Researcher: The target is the ribosomal subunit interface protein from Bacteroidales.

Target sequence: MEIRLKALKFDASEKLAAFVEKKVARLAKFFDGVAQEAEVSLEDCKEGKKAKIQIGIPGDTLIIERVADTFENAVTACVDAMKEKMTRAKERKYDK

Starting binder: PSPAERREMAMLRARAIELMRIIMRRKGTPDPEEKIAGYLKIFDKMTLEEADMLVAVLDERVQ

Modeller: Every structure and binding effect here is a computed prediction, not a measurement.

Researcher: What does K27R+A56L do? Binder Lys27 forms a salt bridge with target Asp60, while Ala56 only grazes target Ala89 and Lys93.

Modeller: Predicted affinity hardly moves, so the starting binder remains the working design. Arg27 keeps the bridge, and Leu56 rests against target Ala89, Lys90 and Lys93. Binder Met53 loses target Met86, however, which may offset the added packing.

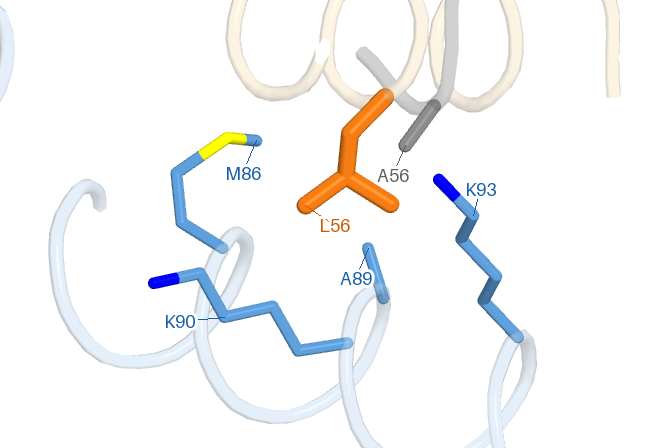
A56L beside target Met86, Ala89, Lys90 and Lys93, with the old side chain gray, the new one orange and target residues blue. The close-ups each come from a single predicted structure, whose polar contacts are dashed; some don't hold up in repeat predictions, and the text doesn't count them.

Researcher: And I42W+E50D? Binder Ile42 sits against target Pro58, and Glu50 skims the target's Asp32–Val34 loop.

Modeller: The pair is predicted to be tolerated, without a gain, and is not kept. Trp42 touches target Gln36 and Pro58 and hydrogen-bonds to the Gly33 backbone, while Asp50 also meets Gly33. Binder position 42 apparently has room for a large ring.

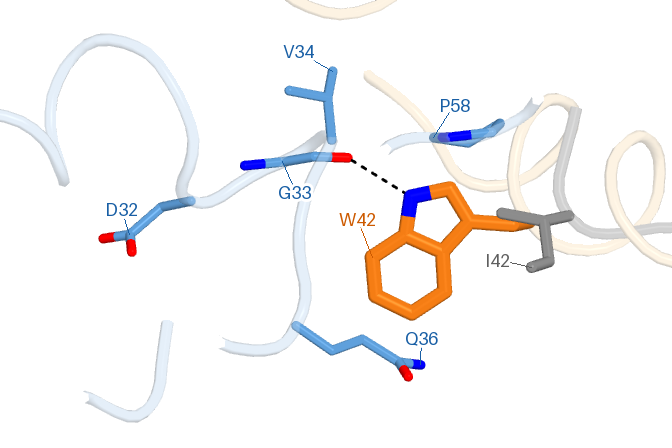
I42W with target Asp32, Gly33, Val34, Gln36 and Pro58.

Researcher: In I23M+R61Y, both original binder residues touch target Asp60, Arg61 through a salt bridge. What happens?

Modeller: Predicted affinity falls sharply, leaving no reliable pose from which to read contacts. Disturbing two partners of target Asp60 together may be the cause.

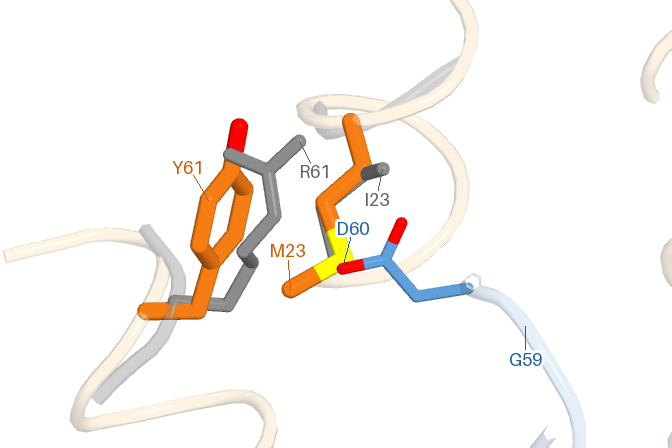
R61Y+I23M overlaid on the earlier design's pose, near target Gly59 and Asp60.

Researcher: How about L58I+R61H? It replaces the same arginine along with binder Leu58, which lies against target Gly59.

Modeller: The modelled interaction gets far weaker, and the binder's placement becomes uncertain. Histidine is shorter than arginine and mostly neutral, while isoleucine branches near the backbone and may fit helix 3 less well. Either could be responsible.

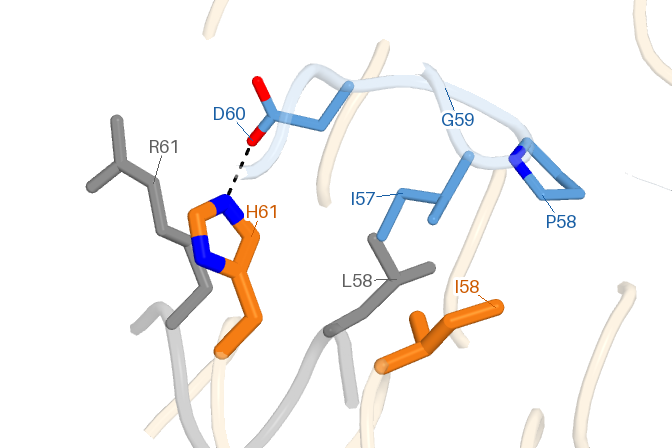
R61H+L58I beside target Ile57, Pro58, Gly59 and Asp60.

Researcher: I42N+R61K changes the binder's isoleucine on target Pro58 and its arginine on target Asp60. How does that fare?

Modeller: It is predicted to destabilize the complex severely, with no dependable geometry. Lysine preserves the positive charge, so suspicion leans toward Asn42, a polar replacement for a side chain that covers a proline ring.

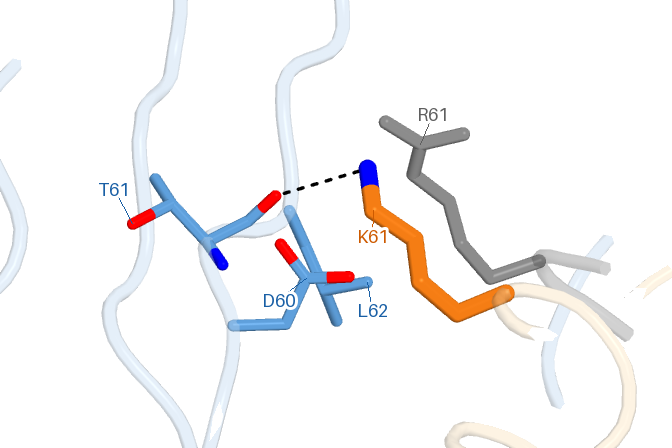
R61K with target Asp60, Thr61 and Leu62.

Researcher: What about that lysine in L54Y+R61K? Binder Leu54 nestles among target Val34, Ile57 and Pro58.

Modeller: Predicted affinity stays about level, and the working design is unchanged. Tyr54 keeps those contacts and hydrogen-bonds to the Pro58 backbone, and Lys61 bridges to target Asp60, but binder Met20 and Ile23 lose their packing. Lysine is acceptable here, which points further toward Asn42 in the previous step, unless Tyr54 is compensating.

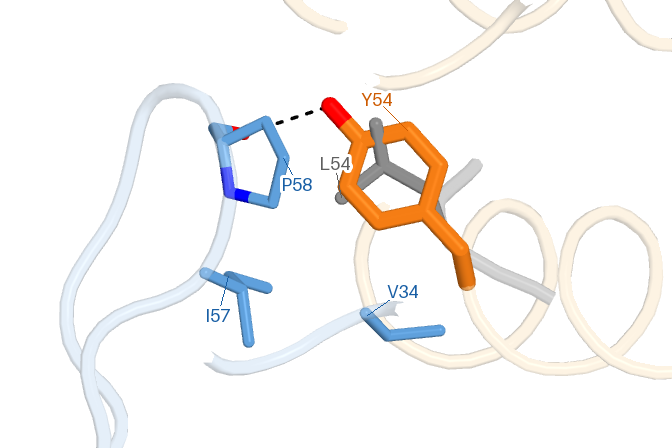
L54Y among target Val34, Ile57 and Pro58.

Researcher: What does V57K+E60L do? Binder Val57 contacts target Ile57, Leu62 and Met86; binder Glu60 touches target Ala89 and pairs with Arg92.

Modeller: This step is predicted to be very damaging, and no trustworthy arrangement emerges. It plausibly mismatches both sites, pushing a charge into a hydrophobic patch while depriving target Arg92 of its acidic partner.

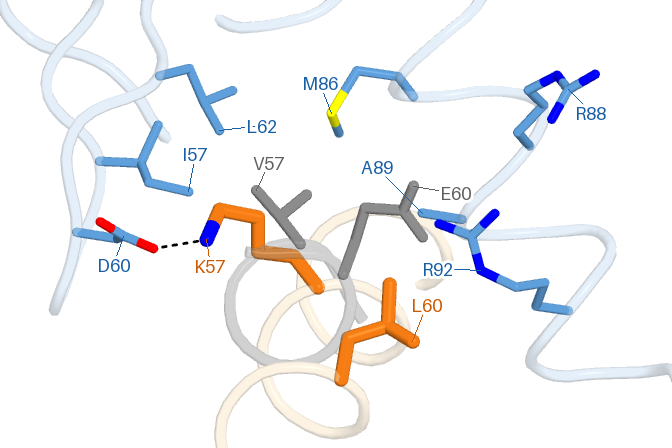
V57K+E60L with target Ile57, Leu62, Met86, Ala89 and Arg92.

Researcher: And I42N+R61Y, again replacing the binder's contacts with target Pro58 and Asp60?

Modeller: The modelled interaction weakens greatly, and the new contacts cannot be assigned. Both mutations appear in earlier heavy losses, but neither appears alone, so their shares remain unclear.

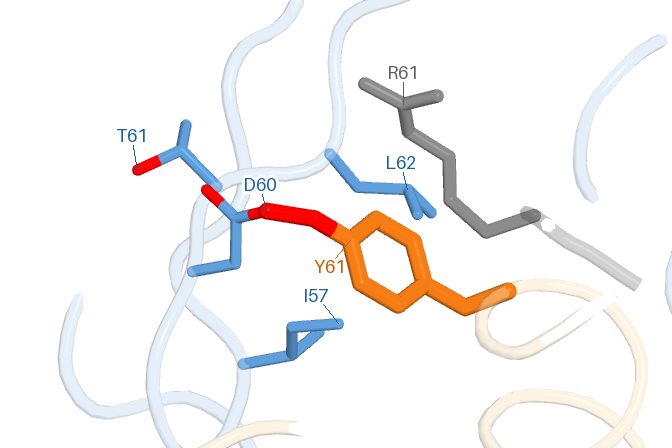
R61Y near target Ile57, Asp60, Thr61 and Leu62.

Researcher: Binder Tyr39 lies over target Pro58 and Gly59, and Met46, in a binder loop, also touches Pro58. What comes of Y39F+M46E?

Modeller: A steep fall in predicted affinity, without a settled pose. Phenylalanine removes only a hydroxyl, whereas glutamate puts charge where methionine offers nonpolar packing. That makes Glu46 the likelier cause, though the hydroxyl could matter.

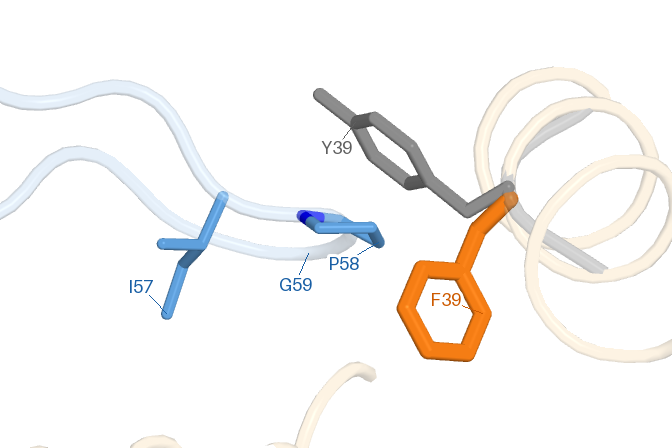
Y39F superimposed on the earlier design's pose, with target Ile57, Pro58 and Gly59.

Researcher: What about D52N+L58M? Binder Asp52 forms a salt bridge with target Lys93 and a hydrogen bond with Tyr94; binder Leu58 meets target Gly59.

Modeller: The pair is predicted to destabilize the complex greatly, leaving its geometry unresolved. Neutralizing Asp52 may cost an attraction, or flexible methionine may fit less snugly than leucine.

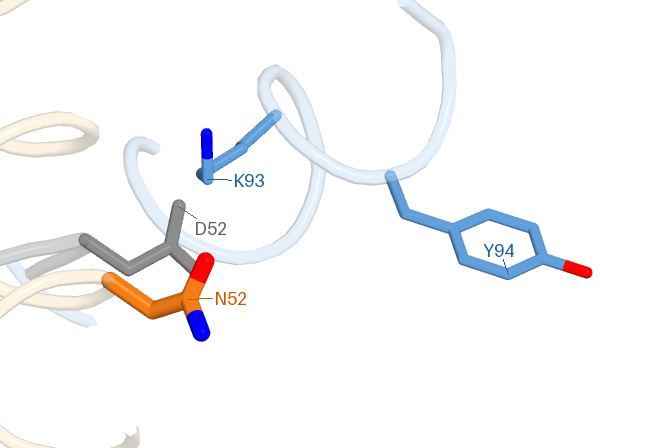
D52N beside target Lys93 and Tyr94.

Researcher: I23M+E50D revisits binder Ile23, on target Asp60, and binder Glu50, at the fringe of the target's Asp32 loop. What is the result?

Modeller: Predicted affinity drops a long way, with no credible placement. Since E50D is tolerated alongside I42W, Met23 is the stronger suspect, although no contacts are available to explain why.

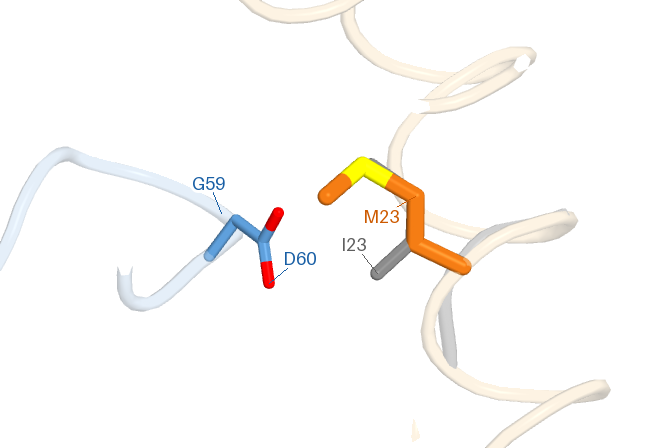
I23M laid over the earlier design's pose, near target Gly59 and Asp60.

Researcher: And M53F+R61Q? Binder Met53 touches target Val34, Met86 and Lys90, and Arg61 has its bridge to target Asp60.

Modeller: The modelled interaction gets much stronger, and this becomes the working design. Phe53 reaches target Phe30 and Phe31 while retaining Val34 and Lys90. Gln61 hydrogen-bonds to target Asp60 and Lys85 and leans on Leu62, and binder Glu60 gains a bridge to target Arg88. Aromatic packing and an amide that can engage both acid and base may each contribute. Evidently, position 61 need not be positive.

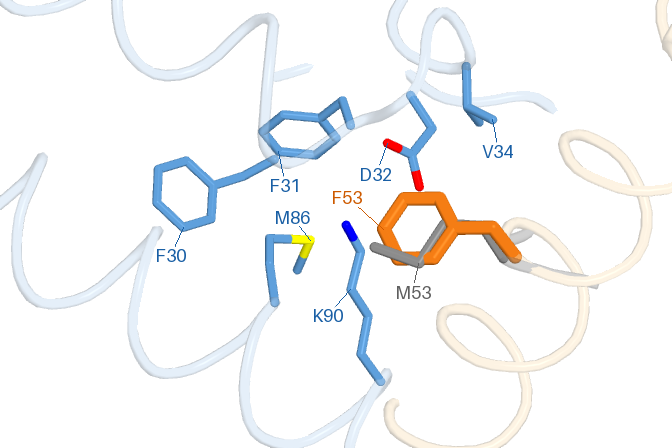
M53F among target Phe30, Phe31, Asp32, Val34, Met86 and Lys90.

Researcher: From there, what does I23N+Y39T do? Binder Ile23 touches target Asp60, and Tyr39 covers target Pro58 and Gly59.

Modeller: Predicted affinity falls, so neither mutation is kept. Thr39 retains both contacts, but Asn23 scarcely reaches Asp60. Binder Leu54 also loses target Val34, and Leu58 loses target Gly59. The more polar pair may loosen the surrounding packing.

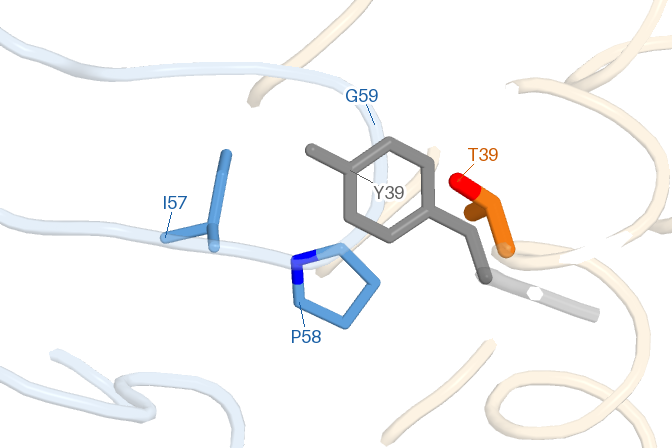
Y39T beside target Ile57, Pro58 and Gly59.

Researcher: How about E50N+Q61Y? Binder Glu50 still brushes the target's Asp32 loop, while Gln61 engages target Asp60, Leu62 and Lys85.

Modeller: It is predicted to be highly damaging, and the pose is too uncertain to interpret. Tyr61 now accompanies large losses with three different partner mutations, suggesting that its bulky ring suits this site poorly.

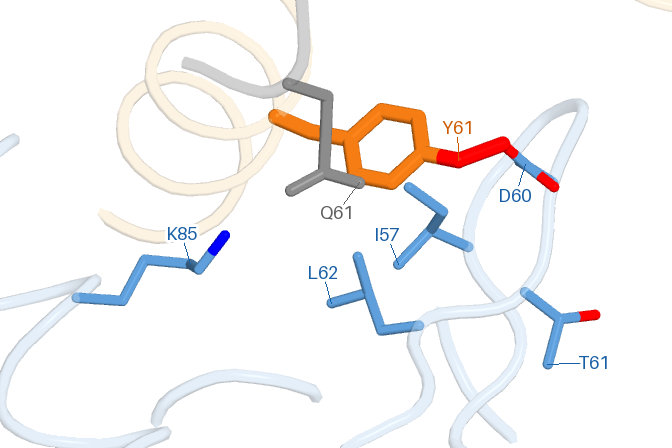
Q61Y with target Ile57, Asp60, Thr61, Leu62 and Lys85.

Researcher: What happens with V57I+E60D? Binder Val57 sits against target Ile57, Leu62 and Met86, and Glu60 pairs with target Arg88 and Arg92.

Modeller: The step is predicted to stabilize the complex, and both mutations carry forward. Binder Ile57 keeps the same hydrophobic partners, perhaps filling the space more fully. Binder Asp60 bridges to target Lys85 and Arg92 and touches Ala89. Unlike V57K+E60L, this adjusts size while preserving chemistry, though either mutation could supply the gain.

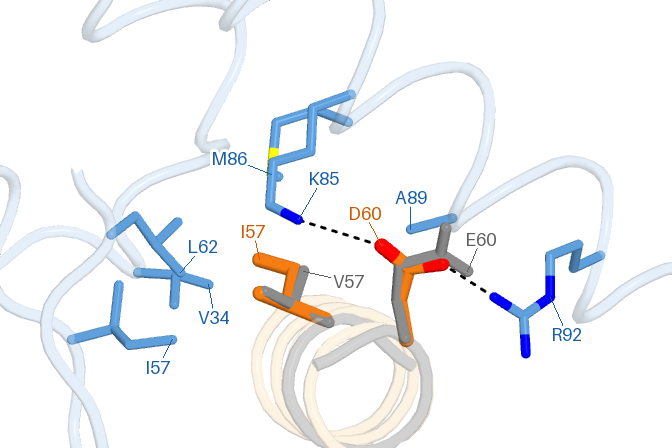
V57I+E60D with target Ile57, Leu62, Lys85, Met86, Ala89 and Arg92.

Researcher: And E8K+E50Q? Binder Glu8 has no consistent target contact, and Glu50 makes only glancing contact with target Asp32, Gly33 and Val34.

Modeller: Predicted affinity rises, and the working design takes both. Gln50 hydrogen-bonds to the backbone of target Asp32 and rests on Val34; removing a negative charge near that aspartate probably helps too. Lys8 makes no lasting contact, but an effect through overall charge remains possible.

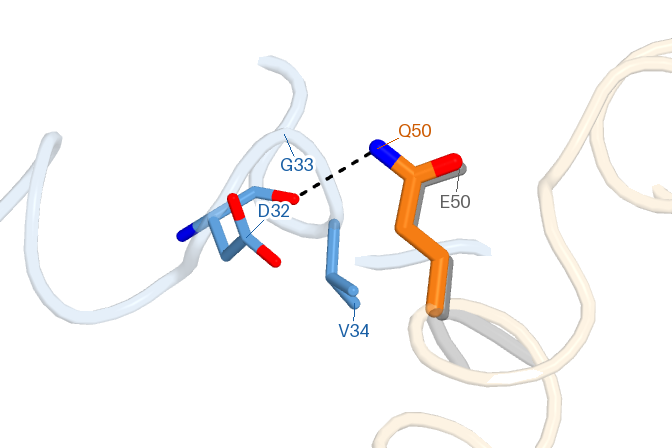
E50Q beside target Asp32, Gly33 and Val34.

Researcher: What about D52I+F53Y? Binder Asp52 pairs with target Lys93, and Phe53 now contacts target Phe31, Val34, Met86 and Lys90.

Modeller: The modelled interaction gets weaker, so the pair is set aside. Tyr53 packs broadly and hydrogen-bonds to the backbones of target Phe30 and Met86, but Ile52 finds no steady partner, and binder Ile57 loses target Phe31. The missing salt bridge, or the cost of burying a hydroxyl, may outweigh the new bonds.

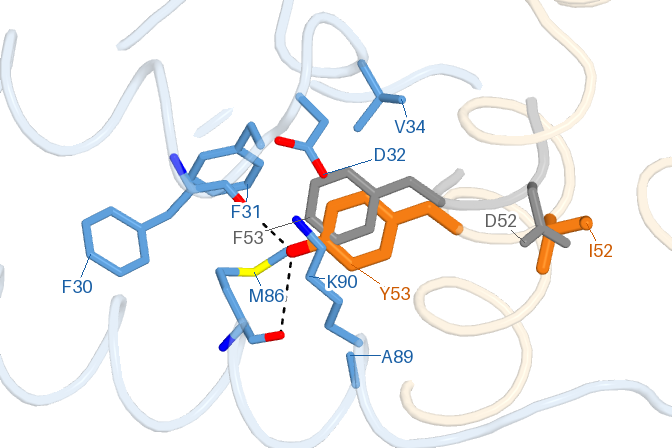
F53Y+D52I with target Phe30, Phe31, Asp32, Met86, Ala89 and Lys90.

Researcher: How does L54Y+D60W fare? Binder Leu54 touches target Val34, Ile57 and Pro58, and binder Asp60 bridges to target Lys85 and Arg92.

Modeller: Predicted affinity declines, and the working design stands. Tyr54 again bonds to the target's Pro58 backbone, while Trp60 lies against target Lys85, Arg88 and Arg92 without pairing charges. Since L54Y is tolerated alongside R61K, the lost bridges are the likelier cause, although binder Met20 and Met46 also lose Pro58.

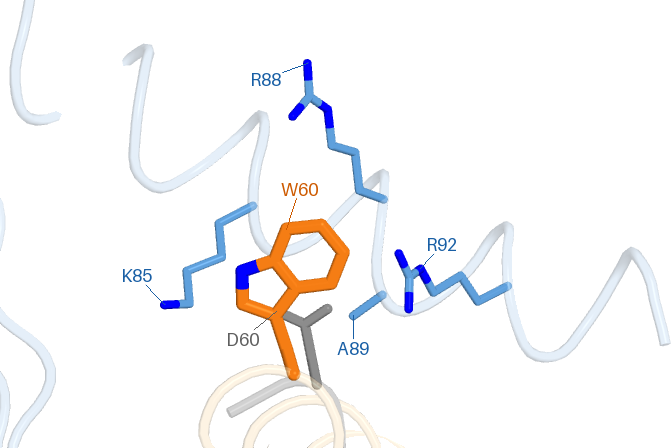
D60W near target Lys85, Arg88, Ala89 and Arg92.

Researcher: Which design comes out best overall?

Modeller: The one carrying E8K+E50Q+M53F+V57I+E60D+R61Q, with a confidently modelled interface and predicted binding far stronger than at the start.

Final binder: PSPAERRKMAMLRARAIELMRIIMRRKGTPDPEEKIAGYLKIFDKMTLEQADFLVAILDDQVQ

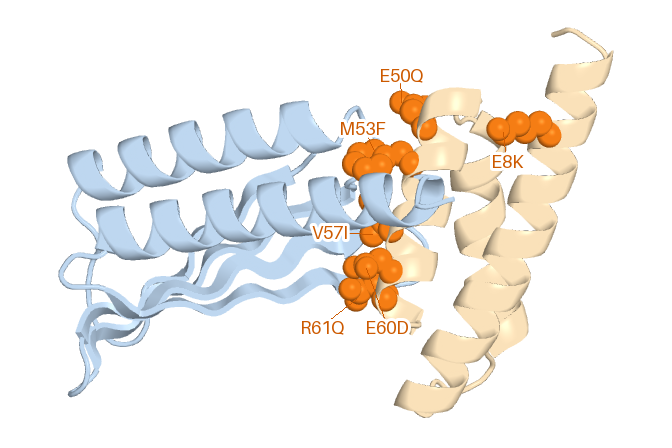
The whole final complex, with the target pale blue, the binder pale orange and side chains that differ from the start as orange spheres.

Researcher: What does this target want from a binder?

Modeller: The predictions favor a hydrophobic center on helix 3, bordered by matched polar residues, though paired mutations leave individual credit uncertain. Binder Phe53, Leu54 and Ile57 supply aromatic and aliphatic packing against target Phe31, Val34, Ile57, Leu62 and Met86. Around them, the favored binder has an acid at 52 for target Lys93, a short acid at 60 for target Lys85 and Arg92, and glutamines at 50 and 61 for hydrogen bonds. Binder Met20, Tyr39, Ile42, Met46 and Leu58 give the target's Pro58–Gly59 loop largely nonpolar cover, while Ile23 and Lys27 meet target Asp60.

The predictions disfavor designs with a charge at binder position 46 or 57, asparagine at 42, tyrosine or histidine at 61, replacements for Ile23 or Leu58, or loss of the acid at 52 or 60. They favor matching the local chemistry over simply adding contacts.